Minibinder designs against a DUF1844 domain-containing protein

The target was a DUF1844 domain-containing protein from unclassified Candidatus Omnitrophota.

Target sequence: MKQDKDIRFTEKKVDSSWKEHIVASQSTDPEPSQQTQKVATSKIFLSLVQSLGIQALMHLGAIPNPMTNETEVNHEAAKEAIDLLMTLRDKTSGNLSPEEQKILDSLLSELQIKFSQSV

Starting binder sequence: SAEKLKALAMFNRTAGDPMMRIAEDMGSGDEDLMREMEETFENLMRNFSDFMDEAEEADDDEEEELKDLLRDVMRQSRRLIRLFLRFLQSA

Predicted structure:
């Protein structure tokens, strides 16, 4: 059982890395890997990663649910978001910029650890 | 508070845009799944619009109605996530 008192909208490790990078991407040109027909290096890809990460963290109890103002764990919903993130990583393998790859890998690593601790 | 509920609604609504754009850009998935995704996304947009209209008019006494509308937004968002996952797996 992890710290339920460390509940905030700010994620300790994750929100400093991937959230800040999304904002920086908006101020710099998106640099696509242009190698494939897949979504490789777009702001829309990173915005999806951010949204899924936040939803997964909420469903893992890392941030409170605004409807109850409490942390709640919904393993099914968390797994849905994590599975989508993993599938996106697989489908974009080799087609992401180094920054995009780092953001996605870092987020998934944290989410998978938190998920395993919550089951 | 209404601000936290709005933030959650926004997170669920904004995830829909990239999912639809990525699915459209890929173009090779199951057409029935794509149709279901489009219908679900339209429901998400409608539920989000209903939520935001209520949030603009509501005060603290109407928070439970906002929560009901937010549940609808989240239900559609989760359905879209599941459909998009199936779409990616079929492509």

All structures and binding effects below were computed, and none was measured.

Design 1. D17N/M19L probably impaired binding severely, and the starting design was kept. In binder helix 1, Met19 had rested against target Leu48, while Asp17 had no consistent partner. The variant could not be placed reliably on the target. Branched leucine may have fitted less well than flexible methionine, but the two mutations were not separated.

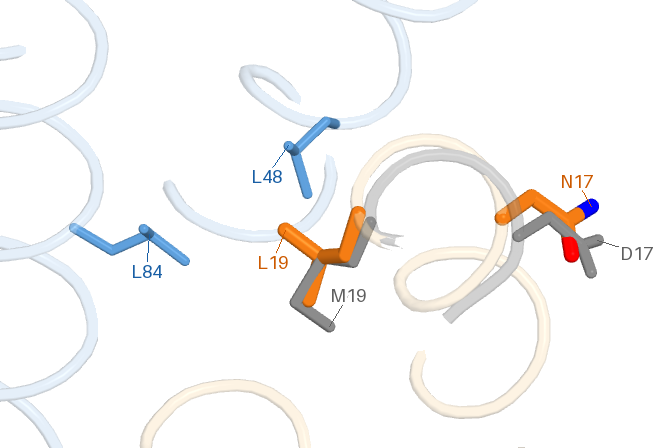
D17N/M19L overlaid on the earlier pose near target Leu48 and Leu84, with old side chains gray, new ones orange and target residues blue. Here and below, any dashes link polar atoms that lie close in one sampled model; the discussion ignores those that don't recur across predictions.

Design 2. On a quick pass, R82Y seemed to hurt predicted binding, and it was dropped. Arg82, in binder helix 3, had lain against target Glu80 and formed a salt bridge with it. Tyr82 made no lasting contact with the target. Losing the positive charge opposite that carboxylate was the likely cost.

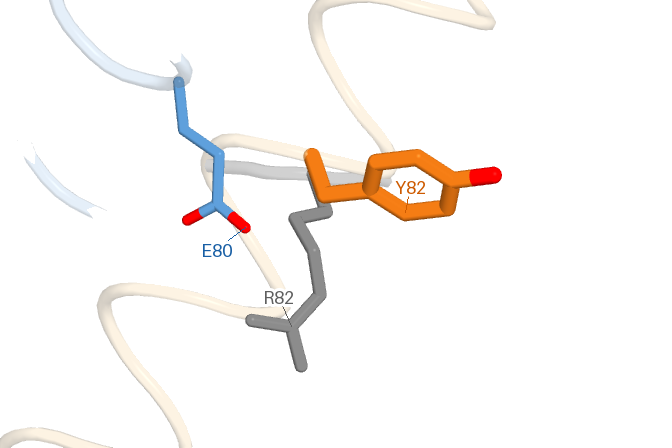
R82Y beside target Glu80.

Design 3. The T14D/M19Q mutations sharply compromised predicted affinity and were discarded. Binder Thr14 had only grazed target Ser51, and Met19 had covered target Leu48. No dependable binding mode emerged. A new charge at the interface and a polar amide facing a leucine were both plausible liabilities.

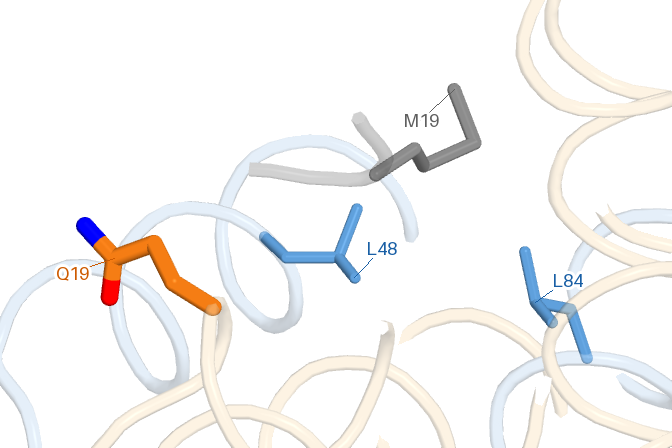
M19Q overlaid on the earlier pose, with target Leu48 and Leu84.

Design 4. Scored K4M. Predicted verdict: gain, making this the best design so far. Near the start of binder helix 1, methionine kept the contact that lysine had made with Pro66 in a target loop. Binder Met74 picked up target Met67, while binder Leu5 let go of it. An uncharged, hydrophobic side chain plausibly suited the nonpolar proline ring better.

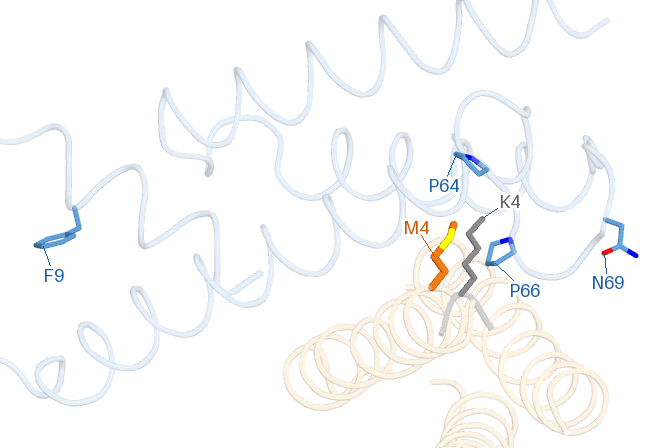
K4M with target Phe9, Pro64, Pro66 and Asn69.

Design 5. P18D probably weakened binding a great deal, so the K4M design stayed in place. Pro18, in binder helix 1, had sat against target Ile44 and Leu48. With aspartate there, the model found no convincing complex. These hydrocarbon side chains offered a carboxylate nothing to pair with, which likely made it costly to bury.

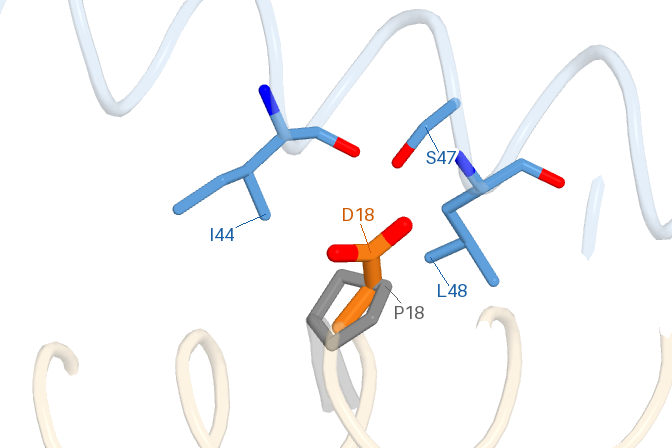
P18D overlaid on the earlier pose, with target Ile44, Ser47 and Leu48.

Design 6. A quick pass on P18L/L88S predicted much poorer binding, and neither mutation was kept. Besides replacing the proline facing target Ile44 and Leu48, the pair removed Leu88 from the end of binder helix 3. That leucine had touched target Thr87 and Leu88, and had a backbone hydrogen bond to target Lys91. The variant's placement was uncertain. Serine gave up considerable nonpolar surface, though either mutation could have been responsible.

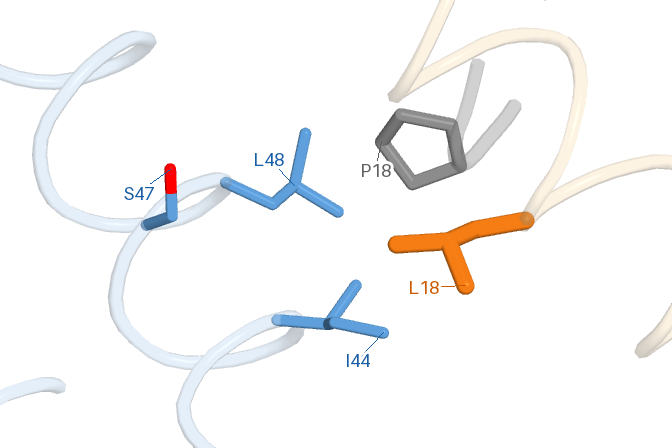
P18L with target Ile44, Ser47 and Leu48.

Design 7. The R71Q mutation greatly reduced predicted affinity and was rejected. Arg71, in binder helix 3, had leaned on target Met67, and Gln71 did the same. The contacts did not explain the loss. Arginine's length or charge may have mattered in some less direct way.

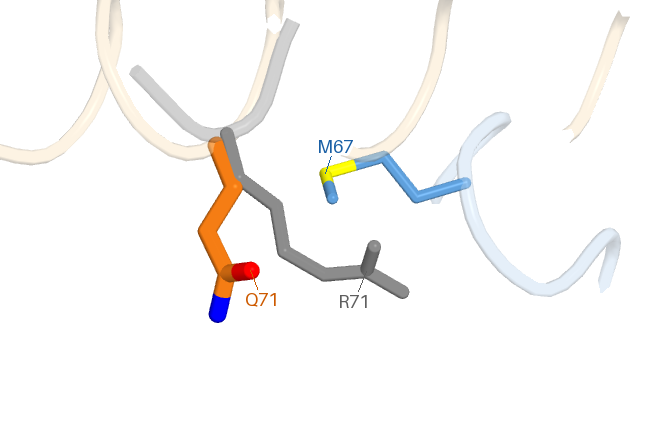
R71Q next to target Met67.

Design 8. Scored R82K/Q89L. Predicted verdict: loss, with the K4M design retained. Binder Lys82 preserved both the packing and the salt bridge with target Glu80. Leu89 settled against target Thr87, which glutamine had only brushed, and binder Leu5 regained target Met67. These contacts gave no reason for the decline. Lysine may have been an imperfect substitute for arginine, but it was not tested alone.

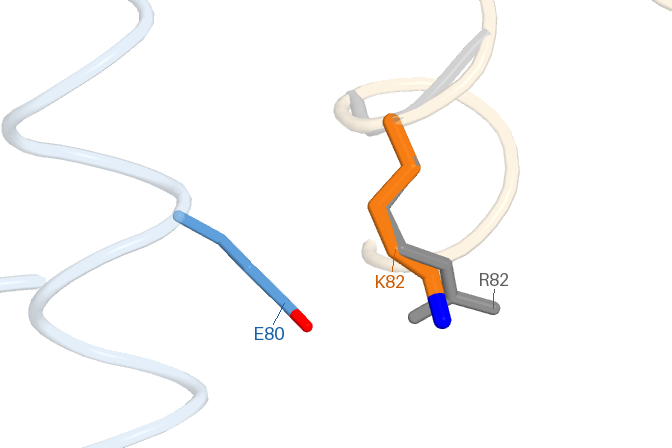
R82K and target Glu80, with the old binder overlaid on the new pose.

Design 9. F11Y/L70Y probably made little difference to binding, and the pair was not adopted. Binder Tyr11 stayed against target Ile54 but lacked the backbone hydrogen bond that Phe11 had to target Ser51. Binder Tyr70 met target Met67 as leucine had. That methionine also gained binder Leu5 and lost binder Met74. Both sites appeared to have room for tyrosine, although opposing effects could have cancelled.

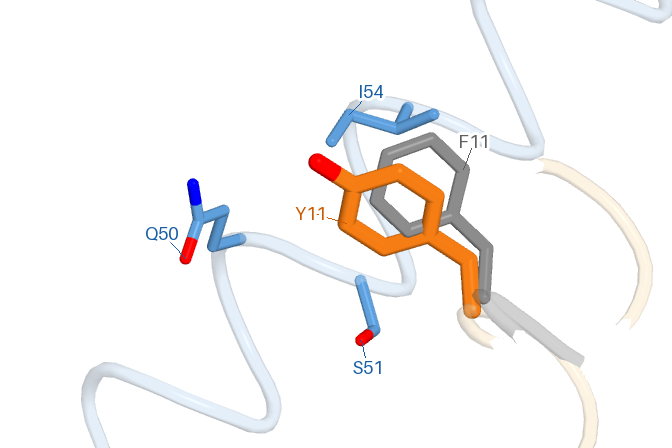
F11Y with target Gln50, Ser51 and Ile54, the old binder overlaid on the new pose.

Design 10. On a quick pass, P18Y looked harmful to predicted binding, and it was set aside. Binder Tyr18 kept target Ile44 and Leu48 and also reached Ser47, while binder Leu5 recovered target Met67. The added contacts brought no benefit. Since aspartate had also fared badly, proline's compact nonpolar ring, or its constraint on the backbone, may have been what this site needed.

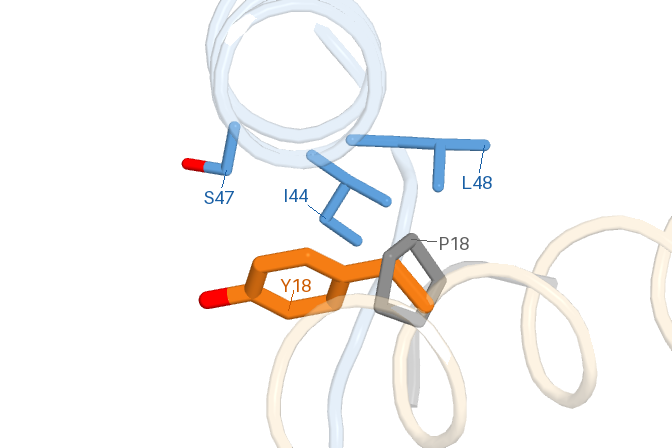
P18Y with target Ile44, Ser47 and Leu48, the old binder overlaid on the new pose.

Design 11. The R78M/F84A mutations heavily compromised predicted affinity and were not carried forward. In binder helix 3, Arg78 had touched target Ala77 and formed a salt bridge with Glu80, while Phe84 had covered target Leu84 and Leu88. No trustworthy pose was obtained. Methionine could not supply the charge, nor alanine the bulk, so either could have accounted for the loss.

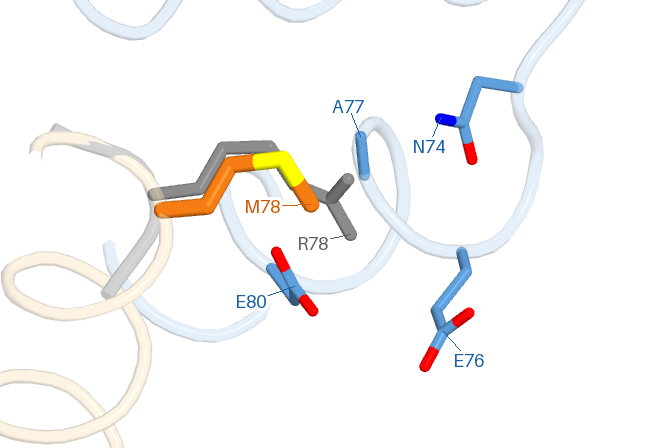
R78M overlaid on the earlier pose, with target Asn74, Glu76, Ala77 and Glu80.

Design 12. Scored A15V/K67E. Predicted verdict: large loss, and both were discarded. Binder Ala15 had been in light contact with target Leu48, Ser51 and Gln55, and binder Lys67 had lain along target Met67. The modelled complex became unreliable. Valine may have crowded a close approach between helices, or the reversed charge may have been unwelcome by the target loop.

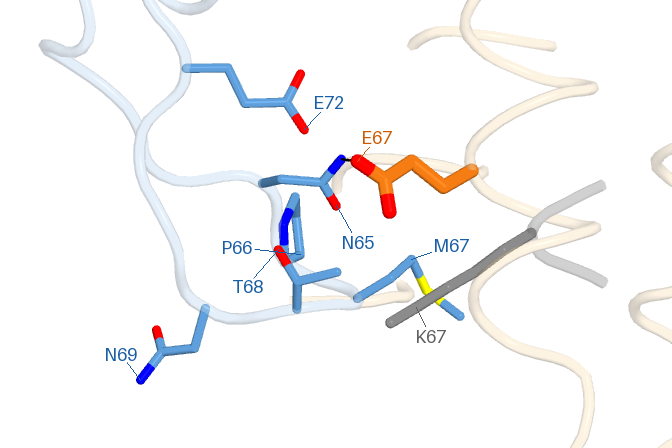
K67E beside the target loop, including Asn65, Pro66, Met67 and Glu72.

Design 13. L5W/P18W probably impaired binding substantially, leaving K4M as the best design so far. Binder Trp5 only skimmed target Pro66, where leucine had made firm contact. Binder Trp18 still met target Ile44 and Leu48, but the pose moved. Binder Lys67 lost target Met67, and binder Leu88 lost both target Leu88 and the hydrogen bond to Lys91. One or both bulky rings may have pushed helix 3 out of position.

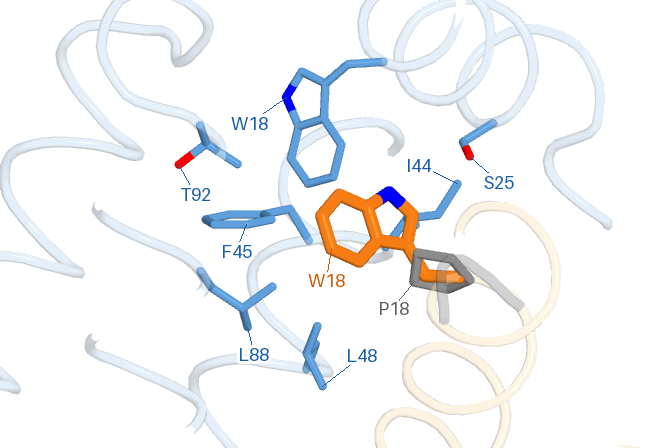
P18W with target residues including Ile44, Phe45, Leu48 and Leu88, the old binder overlaid on the new pose.

Design 14. A quick pass on D25L/R82Q pointed to far weaker predicted binding, and the pair was dropped. Binder Asp25 had no regular target partner, whereas Arg82 had paired with target Glu80. The variant had no well-defined position on the target. Neutral glutamine could not form that salt bridge, consistent with design 2, but D25L may also have contributed.

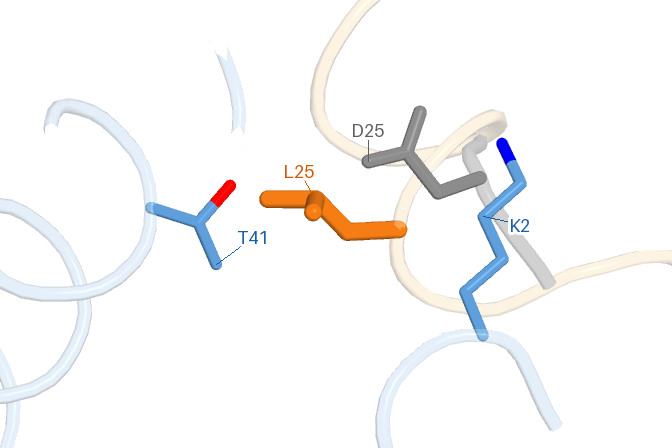
D25L overlaid on the earlier pose, with target Lys2 and Thr41.

Design 15. The L70R/F84I mutations cut predicted affinity steeply and were rejected. Binder Leu70 had contacted target Met67, and binder Phe84 had spanned target Leu84 and Leu88. The model could not dock the variant with confidence. Arginine brought charge to a nonpolar contact, and isoleucine lacked the reach of the phenyl ring. Their shares of the loss were unresolved.

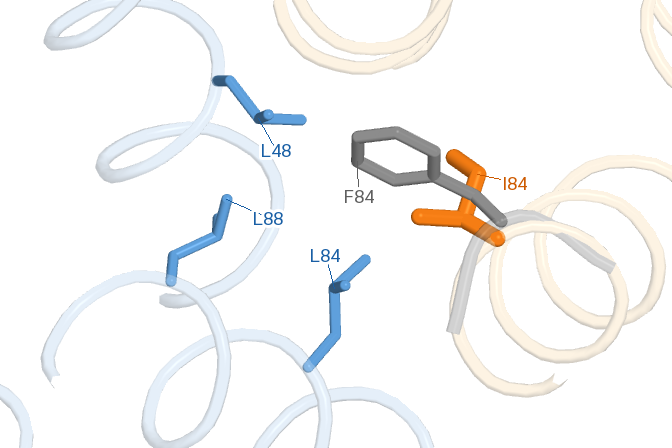
F84I overlaid on the earlier pose, with target Leu48, Leu84 and Leu88.

Design 16. Scored L8M/R82Y. Predicted verdict: large loss, so neither was kept. Met8, in binder helix 1, retained leucine's contacts with target Met58 and Pro66. Binder Met74 gained target Met58, but binder Met4 lost Pro66. Binder Tyr82 merely grazed target Glu80, with no salt bridge. R82Y had already been unfavorable alone and likely explained part of the drop, leaving the role of L8M uncertain.

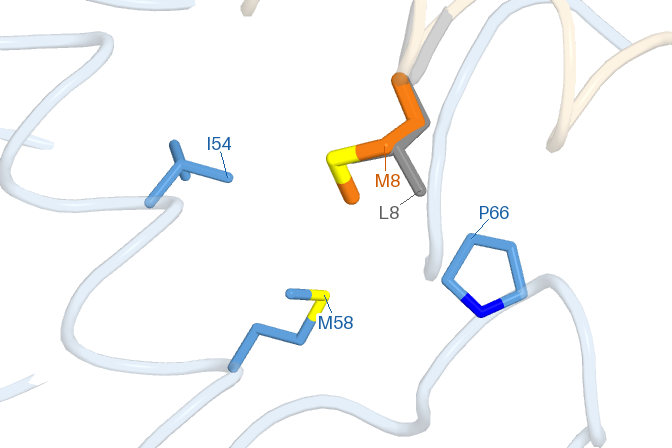
L8M with target Ile54, Met58 and Pro66, the old binder overlaid on the new pose.

Design 17. L88T probably damaged binding badly, and the K4M design was again retained. Binder Leu88 had nestled against target Thr87 and Leu88, with a backbone hydrogen bond to Lys91. Threonine gave no credible pose. It is shorter, more polar and less favorable in helices, so it may have loosened this end of the interface. Serine at this position in design 6 fitted the same reading.

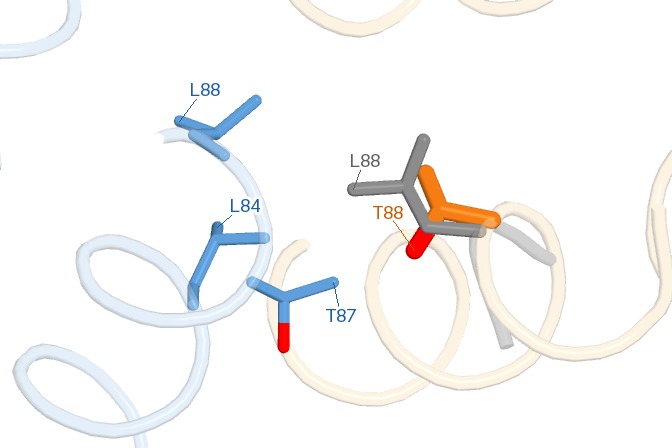
L88T overlaid on the earlier pose, with target Leu84, Thr87 and Leu88.

Design 18. On a quick pass, L8Y/I81L seemed to help predicted binding, and both joined K4M in the best design so far. Binder Tyr8 kept target Met58 and Pro66 and added Met67. Binder Leu81 met target Leu52, Glu80 and Leu84, just as isoleucine had. Binder Leu5 moved from target Pro66 to Met67, and binder Phe11 gained packing against target Ser51 and Gln55. The broader ring may have filled the space by the loop, or leucine may have sat better in helix 3. Neither was tested separately.

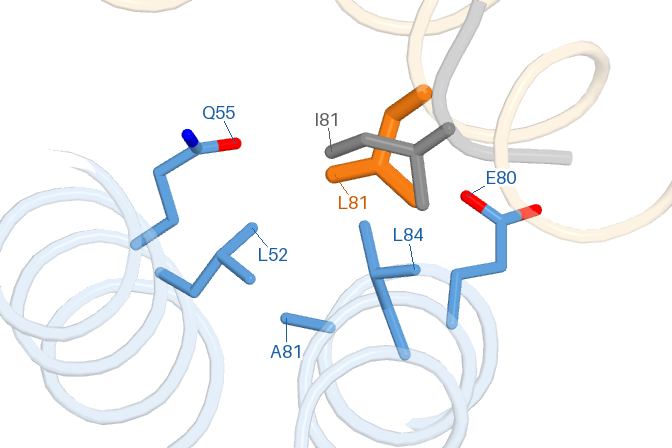
I81L with target Leu52, Gln55, Glu80, Ala81 and Leu84.

Design 19. The E36Q/M74L mutations boosted predicted affinity and were carried forward. Position 36, in binder helix 2, had no persistent target contact as either glutamate or glutamine. In helix 3, Leu74 touched target Met67 as methionine had, and binder Ile22 lost its contact with target Ile44. The contacts did not account for the gain. A less flexible side chain at 74 or the removal of a negative charge could have helped.

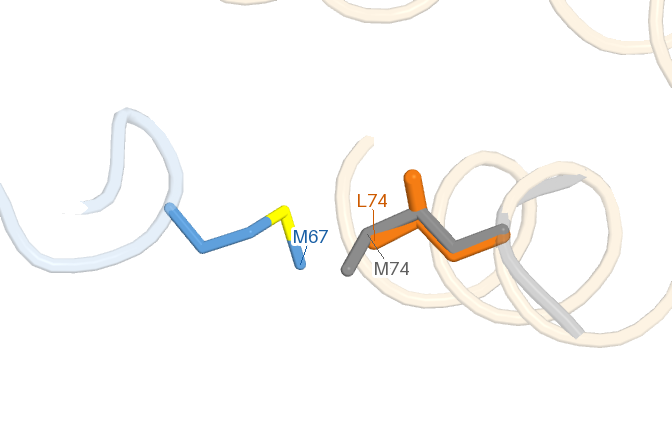
M74L against target Met67, with the old binder overlaid on the new pose.

Design 19 was the best overall. It carried K4M/L8Y/E36Q/M74L/I81L, had a confidently modelled interface, and was predicted to bind far better than the starting design.

Final binder sequence: SAEMLKAYAMFNRTAGDPMMRIAEDMGSGDEDLMRQMEETFENLMRNFSDFMDEAEEADDDEEEELKDLLRDVLRQSRRLLRLFLRFLQSA

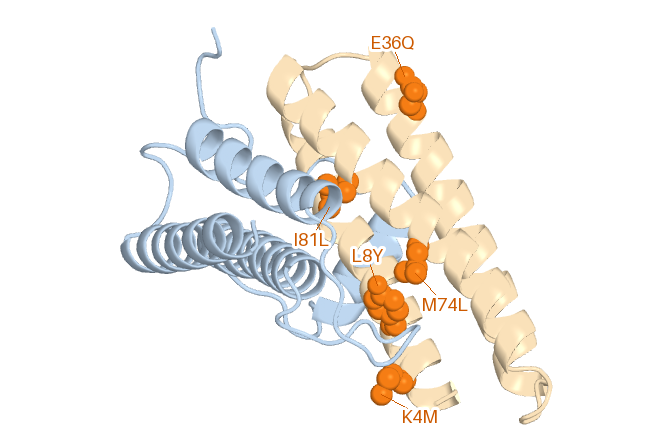
The final complex, with the target pale blue, the binder pale orange and side chains that differ from the start as orange spheres.

The predictions favored a largely hydrophobic face built from binder helices 1 and 3. Around target Met58, Pro66 and Met67, they favored methionine over lysine at binder position 4 and, as parts of paired mutations, Tyr8 and Leu74. Binder Leu5, Lys67, Leu70 and Arg71 also surrounded target Met67, and Arg71 was worth keeping even though glutamine made the same contact. Along the target's helices, the preferred binder had an aromatic ring at 11 against Ile54, compact Pro18 and Met19 against Leu48, and nonpolar Leu81, Phe84, Leu85 and Leu88 over the surface formed by Leu52, Leu84, Thr87 and Leu88. Target Glu80 was best met by binder Arg78 and Arg82, with the more direct evidence for Arg82.

The predictions argued against an acidic or large aromatic residue at binder position 18, a small polar residue at 88, and loss of the positive charge at 82. Replacing Met19 or shrinking Phe84 also looked risky, though these were only tried alongside other mutations. Added contacts alone were no assurance of better predicted binding.